Side-chain swaps in an antibody Fv against a DUF7674 domain-containing protein

The target, a DUF7674 domain-containing protein from Actinomycetes (possibly one domain of it): MQLVSDLVTRIPEFRRTYETHVFHQGGVLPHVFFWDVVQDTVRSFLGEAPDAADWRRTLDFLEEQSARGVLGIDEVIVTSFLGDLPSPQEPGHAIVEQLGPVMAAKFVRIRPLG

The starting Fv: VH: QVQLQQSDAELVKPGASVKISCKASGYDVNLNAMHWVKQKPEQGLEWIGYILFLFGDAKYNEKFKGKATLTADKSSSTAYMQLNSLTSEDSAVYFCKMDTHKYWGQGTTLTVSS VL: DIVMTQSQKFMSTSLGNRVSVTCKASQNVNNYLAWFQQKPGQSPKTLIYSATNRASGVPDRFTGSGSGTDFTLTINNVQSEDLAEYFCQQSHSEPQTFGGGTKLEIK

Folding the sequences together gives this model.
């Protein structure tokens, strides 16, 4: 899976997350790894994690990857990033309004009520 | 088909060094760690450490720092473990394994004979 | 270091029986625990990862249970090919450590 290696290479702030994940899991489980990506991204959006990757950079990267239309990449982004974004009642839900056009269209398909 | 092929058994004298190889085939190693494990006859298993193909970084069990050096060649999908200053206590079977799959290498028997 | 204790070094059973291999961690390891099978003269084979997940190709008569400090590998309907040594391993804290192993034999 090139998605995770490209993310960690492009956004070095995810390197610690990657190393911890590999230590615990023995390698990369992309759907599990992206739970951590969501958490870091939402915390950055809320201003709660100055050492985490900047949420704008993460959303820009994922928008680029989602636009490529590669099935395996898109499945991880849709099910394990977009699907795990905060619900309307949770802090950080407003990050949904910051999605680029490709991811926004996919988000509406999987979560039409927000 | 994932396969881990380790180098042949070694018979060496005390004080020498050896380099054991582990080549992965049928798999993209970039997302994985290669772990190394020591097994003495009728004794337990010991974790030596791992190396990340993506960054070339290694982590070591403190007991093996200075004894073992882990390296990797991403282009050939091969990991290496060098063992230094060999003594009879280093006689064992050494395994490589990839953590996200069920595959272990076949083992490399090291005999350090005085 | 986290000590992984498998209190039974040997277990005897008959074909078709159910056996349970236990593993106790000296401190919390969450679900970062794996079970391995090693047959005589062979490399270890991963049976269970993340405490409860069967590795690909492992028969469903092998089940893992537990979390935290107490873990169990259960083998239902024991078959002749299950005669092996079984090890647990934690990957919660550095260094990763293994249990001492449990050898399963047929009476």
């Amino acid at each position: 899976m090139q998605l995770v290696s490209d993310l960690v290479t492009r956004i070095p702030e995810f390197r610690r997350t990657y190393e911890t994940h590999v230590f615990h899991q023995g390698g990369v489980l992309p759907h599990v790894f992206f739970w951590d990506v969501v958490q870091d991204t939402v915390r950055s959006f809320l201003g709660e994690a100055p050492d985490a990757a900047d949420w704008r950079r993460t959303l820009d990267f994922l928008e680029e990857q989602s636009a490529r239309g590669v099935l395996g990449i898109d499945e991880v982004i849709v099910t394990s990033f977009l699907g795990d974004l905060p619900s309307p009642q949770e802090p950080g839900h407003a990050i949904v309004e910051q999605l680029g056009p490709v991811m926004a269209a996919k988000f509406v398909r999987i979560r039409p009520l927000g | 088909q994932v396969q881990l092929q380790q180098s042949d058994a070694e018979l060496v004298k005390p004080g020498a060094s050896v380099k054991i190889s582990c080549k992965a085939s049928g798999y993209d190693v970039n997302l994985n760690a290669m772990h190394w494990v020591k097994q003495k006859p009728e004794q337990g298993l010991e974790w030596i450490g791992y190396i990340l193909f993506l960054f070339g970084d290694a982590k070591y069990n403190e007991k093996f720092k200075g004894k073992a050096t882990l390296t990797a060649d991403k282009s050939s999908s091969t990991a290496y473990m060098q063992l230094n200053s060999l003594t009879s206590e280093d006689s064992a079977v050494y395994f490589c394994k990839m953590d996200t799959h069920k595959y272990w290498g076949q083992g490399t028997t090291l005999t350090v004979s005085s | 270091d986290i000590v992984m204790t498998q209190s039974q070094k040997f277990m005897s059973t008959s074909l078709g029986n159910r056996v349970s291999v236990t593993c106790k961690a000296s401190q919390n390891v969450n679900n970062y625990l794996a079970w391995f099978q090693q047959k005589p003269g062979q490399s270890p084979k991963t049976l269970i990862y993340s405490a409860t997940n069967r590795a690909s190709g492992v028969p469903d008569r092998f089940t893992g249970s537990g979390s935290g400090t107490d873990f169990t590998l259960t083998i239902n309907n024991v078959q002749s090919e299950d005669l092996a040594e079984y090890f647990c391993q934690q990957s919660h804290s550095e260094p990763q450590t293994f249990g001492g192993g449990t050898k399963l034999e047929i009476k």

The site combined helical residues, including Ser5, Val8, Arg15, Tyr18, Glu19, Phe23 and His24, with a loop from Gly26 to Leu29. Heavy CDR-H2 lay against the helical surface, CDR-H3 met the loop, and the light chain gathered around Phe23 and His24. Antibody residues are labelled heavy or light and numbered sequentially along each chain; unlabelled residues belong to the target.

Every structure and binding outcome here was computed, and none was measured. Each mutant was built on and compared with the best design so far, called the template, which began as the starting Fv.

1. The heavy F55D/light Q96F mutant's predicted engagement with the target faded sharply, and no reliable complex emerged. In the template, heavy Phe55 lay against Val8, Arg15 and Tyr18, while light Gln96 touched Phe23 and hydrogen-bonded to its backbone. Aspartate offers little nonpolar surface, and a phenylalanine side chain cannot make that bond, so either swap could have been responsible. Neither was kept.

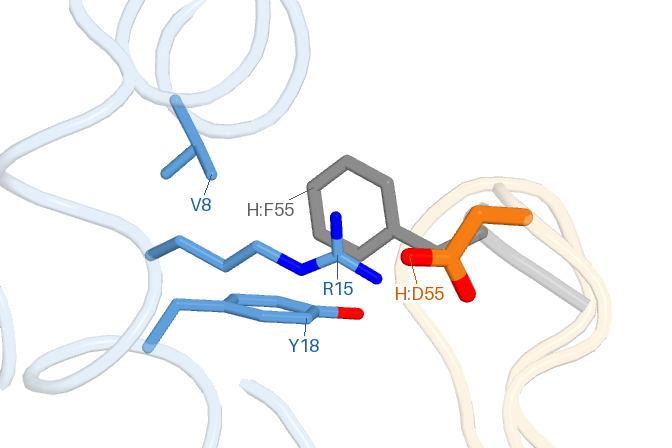
Heavy F55D, laid onto the template's pose near target Val8, Arg15 and Tyr18, with the old side chain gray, the new one orange and target residues blue. Dashes in these pictures mark polar contacts in a single prediction; the description keeps to bonds found in a majority of the models.

2. Once heavy N30T/N32D was made, the Fv was predicted to grip the target more tightly than the template did. Heavy Asn30 had grazed Tyr18, and threonine grazed Ser5 as well. Heavy Asn32 had brushed Gly26 and Gly27, whereas aspartate brushed Tyr18 and Gly27. Such faint CDR-H1 contacts did not explain the gain. This mutant became the template.

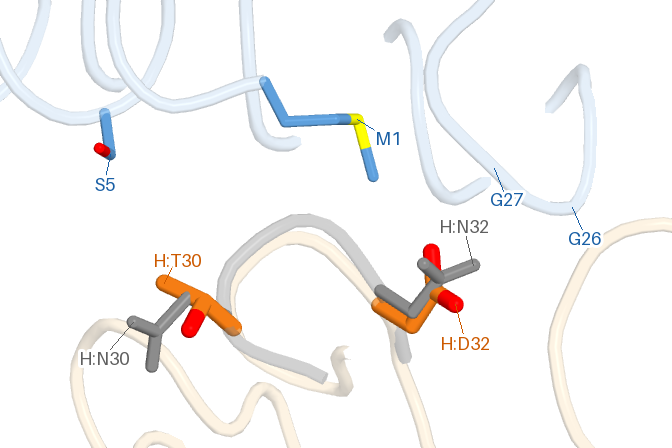
Heavy N30T and N32D with target Met1, Ser5, Gly26 and Gly27.

3. With heavy L54F/D99N in place, predicted affinity held about level. Heavy Leu54 had rested on Ser5 and Tyr18, and the larger phenylalanine met Ser5 and Val8. Heavy position 99 touched Gly26 with or without its charge. Elsewhere, heavy Asp32 gained a hydrogen bond to the Val28 backbone and heavy Lys59 reached Phe23, but these additions brought no net benefit. The template stayed.

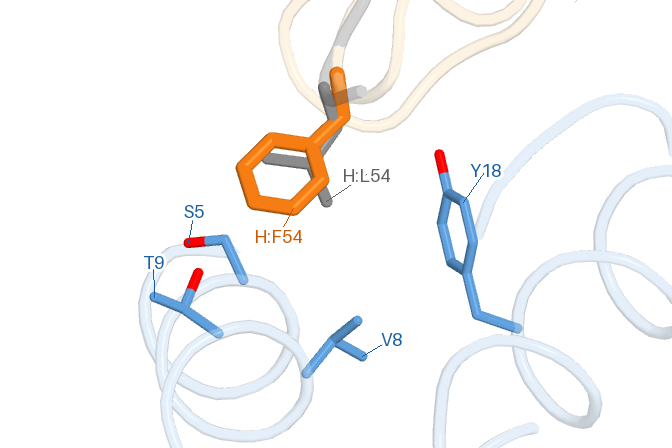
Heavy L54F with target Ser5, Val8, Thr9 and Tyr18.

4. Heavy T100N/light S93E made the Fv bind worse in the prediction. Heavy Asn100 kept threonine's backbone-to-backbone hydrogen bond with Gly26, and light Glu93, like serine, only skimmed Phe23. The contacts therefore left the decline unexplained, although losing threonine's methyl group or placing a charge near an aromatic ring may have carried a cost. Both swaps were dropped.

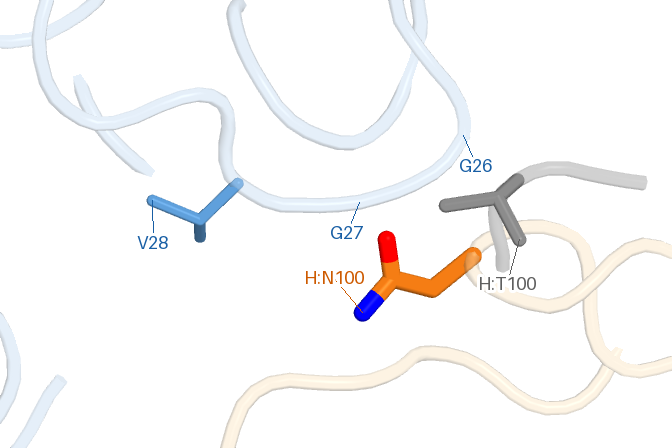
Heavy T100N with target Gly26, Gly27 and Val28.

5. In the heavy F55L/light Y32L/light S91G mutant, the modelled interaction was greatly weakened, with no trustworthy placement on the target. The swaps removed the heavy Phe55 ring from Val8, Arg15 and Tyr18, and the light Tyr32 ring from His24. They also took away the hydroxyl of light Ser91, a residue that hydrogen-bonded with His24. With two parts of the interface disturbed, no single swap could be blamed, and none was retained.

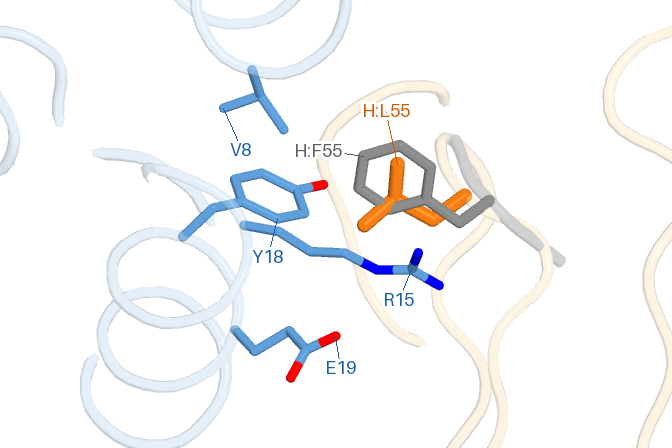
Heavy F55L with target Val8, Arg15, Tyr18 and Glu19.

6. The Fv carrying heavy L52V/light S91T fell far short of the template in predicted binding and could not be placed with confidence. Both swaps look conservative, but both add branching next to the backbone. Valine may have lacked the reach of heavy Leu52 toward the helix bearing Glu19 and Val22, or threonine's extra methyl may have crowded the hydrogen bonds between light Ser91 and His24. The template was unchanged.

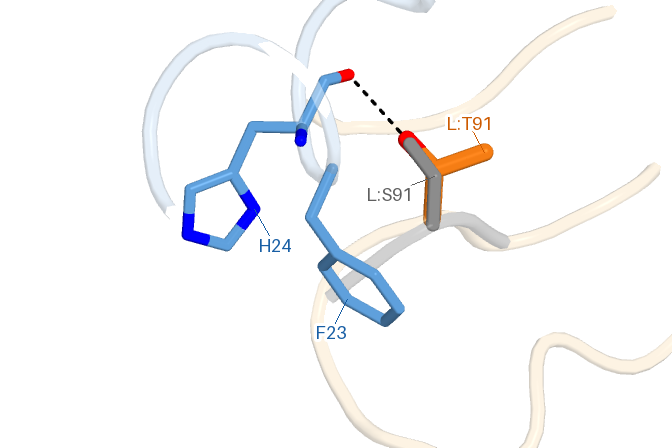
Light S91T with target Phe23 and His24.

7. The heavy T100V mutant's engagement with the target likely remained steady. Valine has threonine's shape, with a methyl replacing the hydroxyl. It kept the backbone bond to Gly26 and added contacts with Gln25, Gly27 and Leu29, while heavy Asp99 lost its contact with Gly26. The hydroxyl thus appeared dispensable, but the swap offered no clear advantage and was not adopted here.

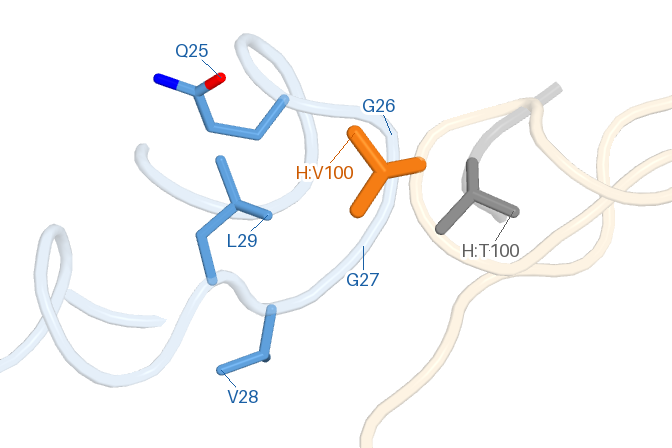
Heavy T100V with the target stretch from Gln25 to Leu29.

8. Once heavy Y50R/F55L was made, the Fv was expected to hold the target far more loosely, and its position became uncertain. Heavy Tyr50 had leaned on Phe23, a contact that a flexible, charged arginine may reproduce poorly. Leucine at heavy 55 remained hydrophobic but lacked a flat face for Arg15 and Tyr18. Either lost ring might have mattered, and the mutant was discarded.

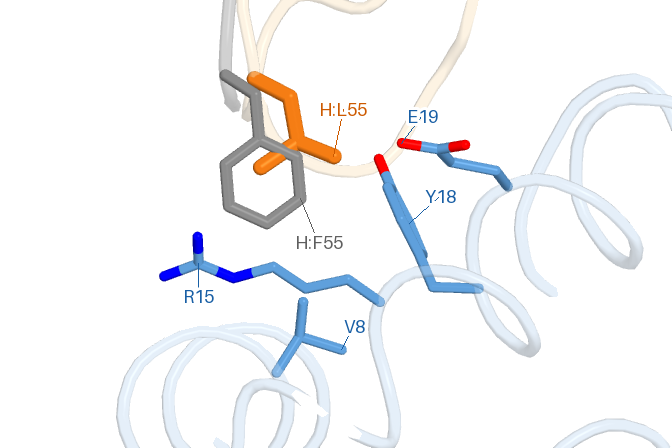
Heavy F55L with target Val8, Arg15, Tyr18 and Glu19.

9. When heavy D99G/heavy T100V/light E94P went into the Fv, predicted affinity rose. Heavy Gly99 took over the backbone bond to Gly26 from heavy position 100, where valine now nestled against Gly27 and Leu29. Light Pro94 replaced glutamate against Phe23, and light His92 gained a backbone hydrogen bond to His24. Glycine's flexibility may have suited the loop, and proline's nonpolar ring the phenylalanine. Since heavy T100V alone had been neutral, the gain probably involved the other swaps or the combination. All three entered the template.

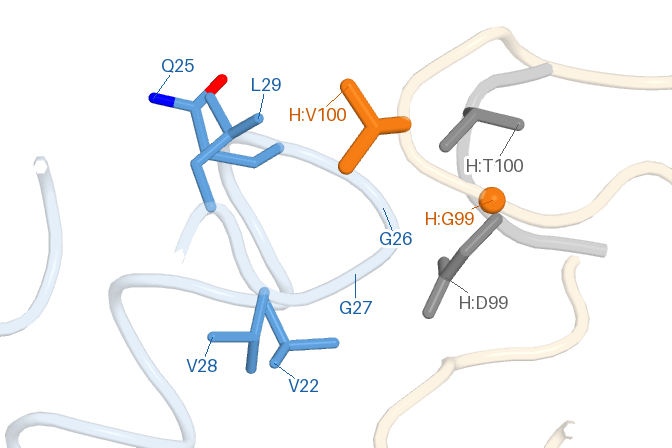
Heavy D99G and T100V with target Val22 and Gln25 through Leu29.

10. Heavy D28G made the Fv a better binder in the prediction. Neither aspartate nor glycine made a lasting contact with the target, so the contacts offered no explanation. The effect may have been indirect, through removal of a charge or a change in the shapes open to CDR-H1. This mutant became the template.

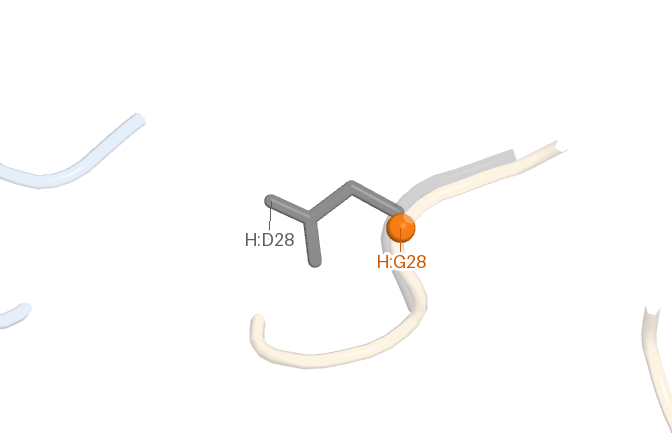
Heavy D28G, with no target residue close enough to be drawn.

11. In the heavy K102N/light H92M mutant, the predicted interaction was essentially preserved. Heavy Lys102 had hydrogen-bonded to the Gln25 backbone, whereas the shorter asparagine made no consistent contact. Light Met92 sat at the fringe of Phe23 and His24, as histidine had. The lysine's bond therefore seemed expendable, at least in this pairing. The template stood.

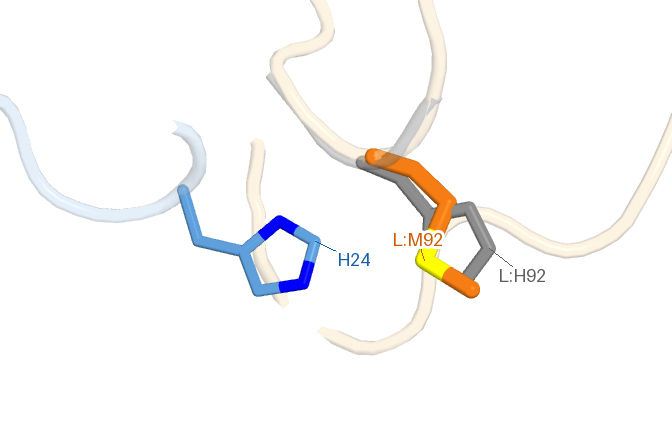
Light H92M with target His24.

12. The Fv carrying heavy A33Y/L54I performed far below the template in modelled binding and yielded no dependable complex. Heavy Ala33 had been close enough to Gly26 for their backbones to hydrogen-bond, probably leaving little room for tyrosine. Isoleucine also reshaped the side chain facing Ser5 and Tyr18. Heavy position 54 had accepted phenylalanine in mutant 3, making the tyrosine the likelier cause, though this was not isolated. Neither swap was kept.

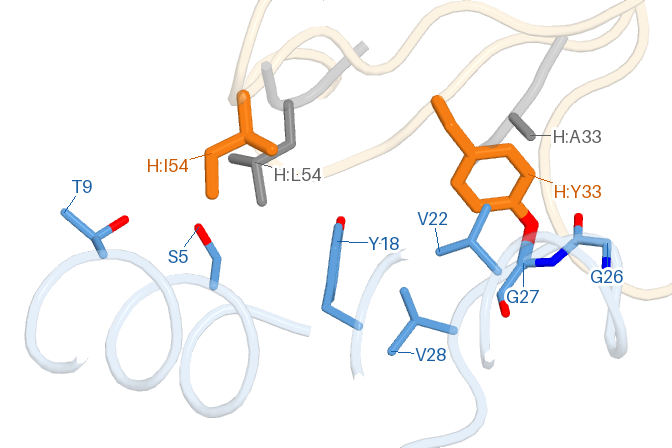
Heavy A33Y and L54I with target residues including Ser5, Tyr18, Val22 and Gly26.

13. The heavy D57E/light H92K mutant's engagement with the target likely stayed about the same. Heavy Glu57 kept aspartate's salt bridge to Arg15, along with its proximity to the like-charged Glu19. Around His24, light Lys92 formed a backbone hydrogen bond and light Tyr32 gained a hydrogen bond, while light Ser91 lost the one made by its own backbone. These exchanges apparently balanced, and the template remained.

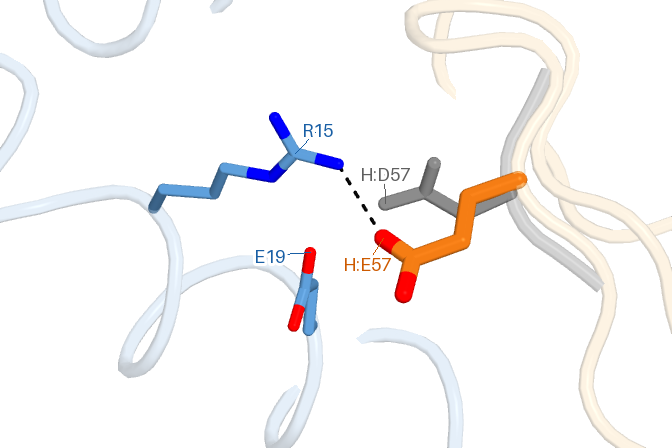
Heavy D57E with target Arg15 and Glu19.

14. Once heavy F55W/heavy V100R/light Y32L was made, the predicted grip was much looser, and no credible binding position was found. Tryptophan kept heavy position 55 aromatic but may have been too large for the space by Val8, Arg15 and Tyr18. Arginine brought length and charge where heavy Val100 had met Gly27 and Leu29, and light Leu32 again removed a ring from His24. Their effects could not be separated, and all were dropped.

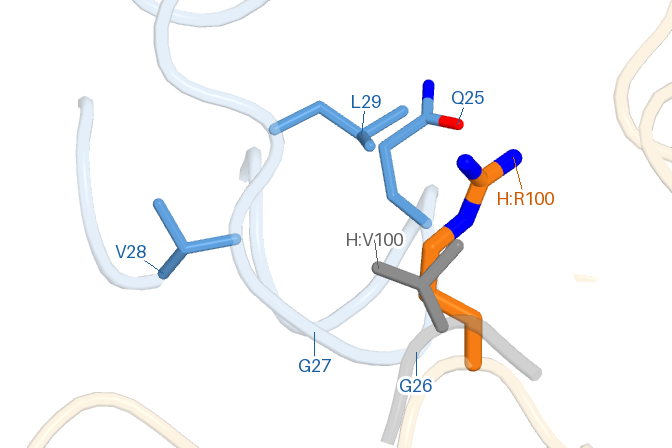
Heavy V100R with the target stretch from Gln25 to Leu29.

15. With heavy V100Y/light P94T in the Fv, predicted affinity fell steeply. Heavy Tyr100 added Val28 to valine's contacts with Gly27 and Leu29, light Thr94 still touched Phe23, and heavy Lys59 reached that ring too. However, the hydrogen bonds from heavy Ala33 to Gly26 and from heavy Lys102 to Gln25 disappeared. The bulky tyrosine may have displaced the loop, although losing the proline could also have contributed. The template was retained.

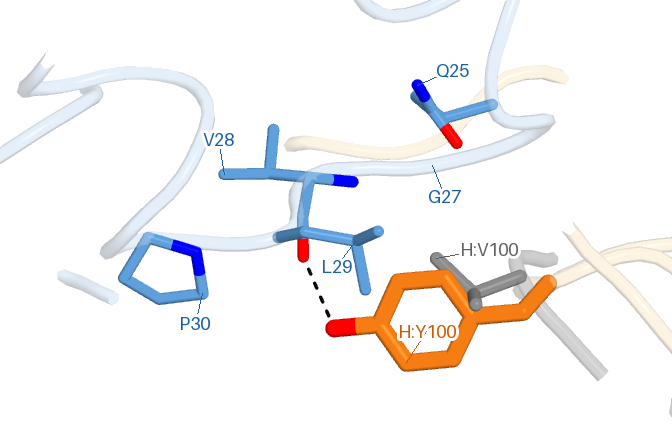
Heavy V100Y with target Gln25, Gly27, Val28, Leu29 and Pro30.

16. Heavy Y50F/V100L made the Fv bind far worse in the model. Heavy Phe50 still met Phe23. Heavy Leu100 kept valine's contacts, reached Gln25 and formed a backbone bond with Gly26, while heavy His101 and heavy Leu52 also gained contacts. Yet the same two hydrogen bonds vanished as in mutant 15. This again suggested that extra bulk at heavy 100 unsettled the loop, though the missing tyrosine hydroxyl could not be ruled out. Both swaps were set aside.

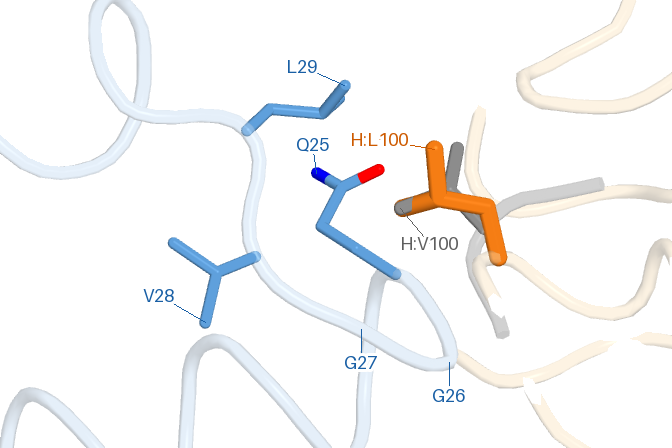
Heavy V100L with the target stretch from Gln25 to Leu29.

17. In the heavy G99A/light Y32F mutant, the computed interaction was largely maintained. Heavy Ala99 lost glycine's backbone bond and merely grazed Gly26 and Gly27. Light Phe32 stayed against His24, suggesting that the hydroxyl was unnecessary. CDR-H1 traded contacts: heavy Leu31 left Met1, Val4 and Ser5, while heavy Thr30 and heavy Asp32 hydrogen-bonded to the backbones of Met1 and Val28, respectively. The template did not change.

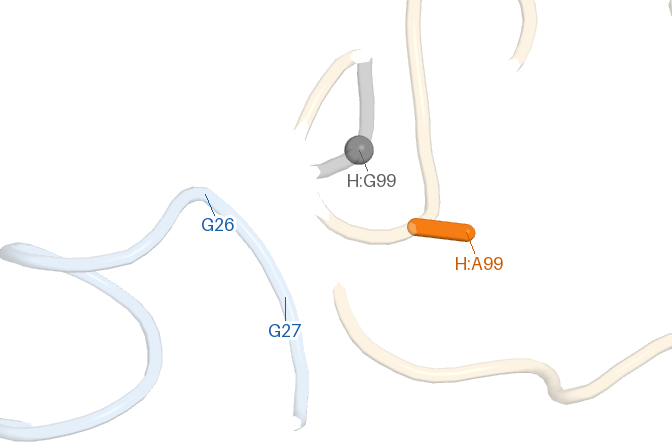
Heavy G99A with target Gly26 and Gly27.

18. The Fv carrying light Q96A trailed the template by a wide margin in predicted binding. Alanine still touched Phe23 but could not make glutamine's hydrogen bond to its backbone. The bonds from heavy Ala33 to Gly26 and from heavy Lys102 to Gln25 were lost as well. This lone swap suggested that light Gln96 helped position the whole Phe23 to Gly26 segment, so the glutamine stayed.

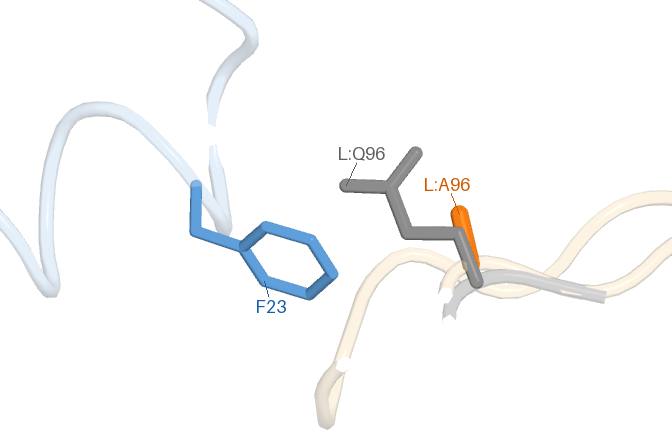
Light Q96A with target Phe23.

The best design overall was mutant 10, carrying heavy D28G/N30T/N32D/D99G/T100V and light E94P. It was predicted to bind far better than the starting Fv, with moderate confidence in its modelled interface.

Its sequence: VH: QVQLQQSDAELVKPGASVKISCKASGYGVTLDAMHWVKQKPEQGLEWIGYILFLFGDAKYNEKFKGKATLTADKSSSTAYMQLNSLTSEDSAVYFCKMGVHKYWGQGTTLTVSS VL: DIVMTQSQKFMSTSLGNRVSVTCKASQNVNNYLAWFQQKPGQSPKTLIYSATNRASGVPDRFTGSGSGTDFTLTINNVQSEDLAEYFCQQSHSPPQTFGGGTKLEIK

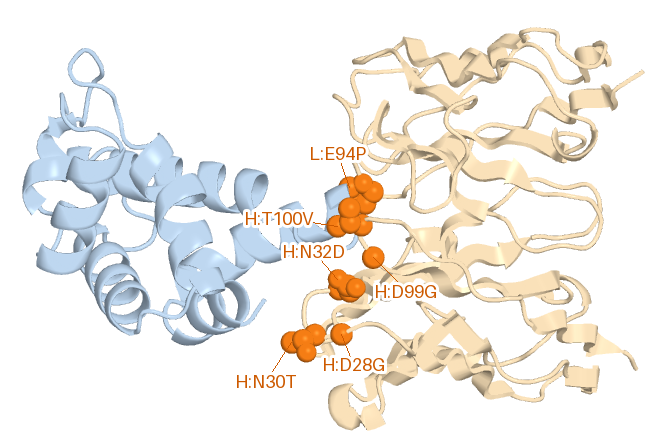
The whole final complex, with the target pale blue, the Fv pale orange and side chains that differ from the start shown as orange spheres.

For this target, the predictions favored surrounding Phe23 with rings, namely heavy Trp47, heavy Tyr50 and light Pro94, while light Gln96 hydrogen-bonded to its backbone. That glutamine was the one residue whose replacement alone was shown to cause a large predicted loss. Beside His24, they favored a small, hydrogen-bonding serine at light 91 and an aromatic residue, tyrosine or phenylalanine, at light 32.

On the helical surface, the favored design presented nonpolar side chains at heavy 31, 52, 54 and 55, with an acidic residue of either length at heavy 57 for Arg15. Every mutant replacing heavy Phe55 fared far worse in prediction, although each carried other swaps. Against the Gly26 loop, the predictions favored small residues that allow backbones to meet: alanine at heavy 33, glycine or alanine at heavy 99, and a compact valine or threonine at heavy 100. At the edge of CDR-H1, they favored heavy Gly28 and the heavy Thr30/Asp32 pair, for reasons the contacts did not reveal.

The predictions argued against shortening light Gln96 to alanine and, less directly, against adding bulk at heavy 33 or 100 or removing the rings at heavy 50, heavy 55 and light 32. Extra contacts alone were a poor guide, especially when they came at the expense of hydrogen bonds to the target's backbone.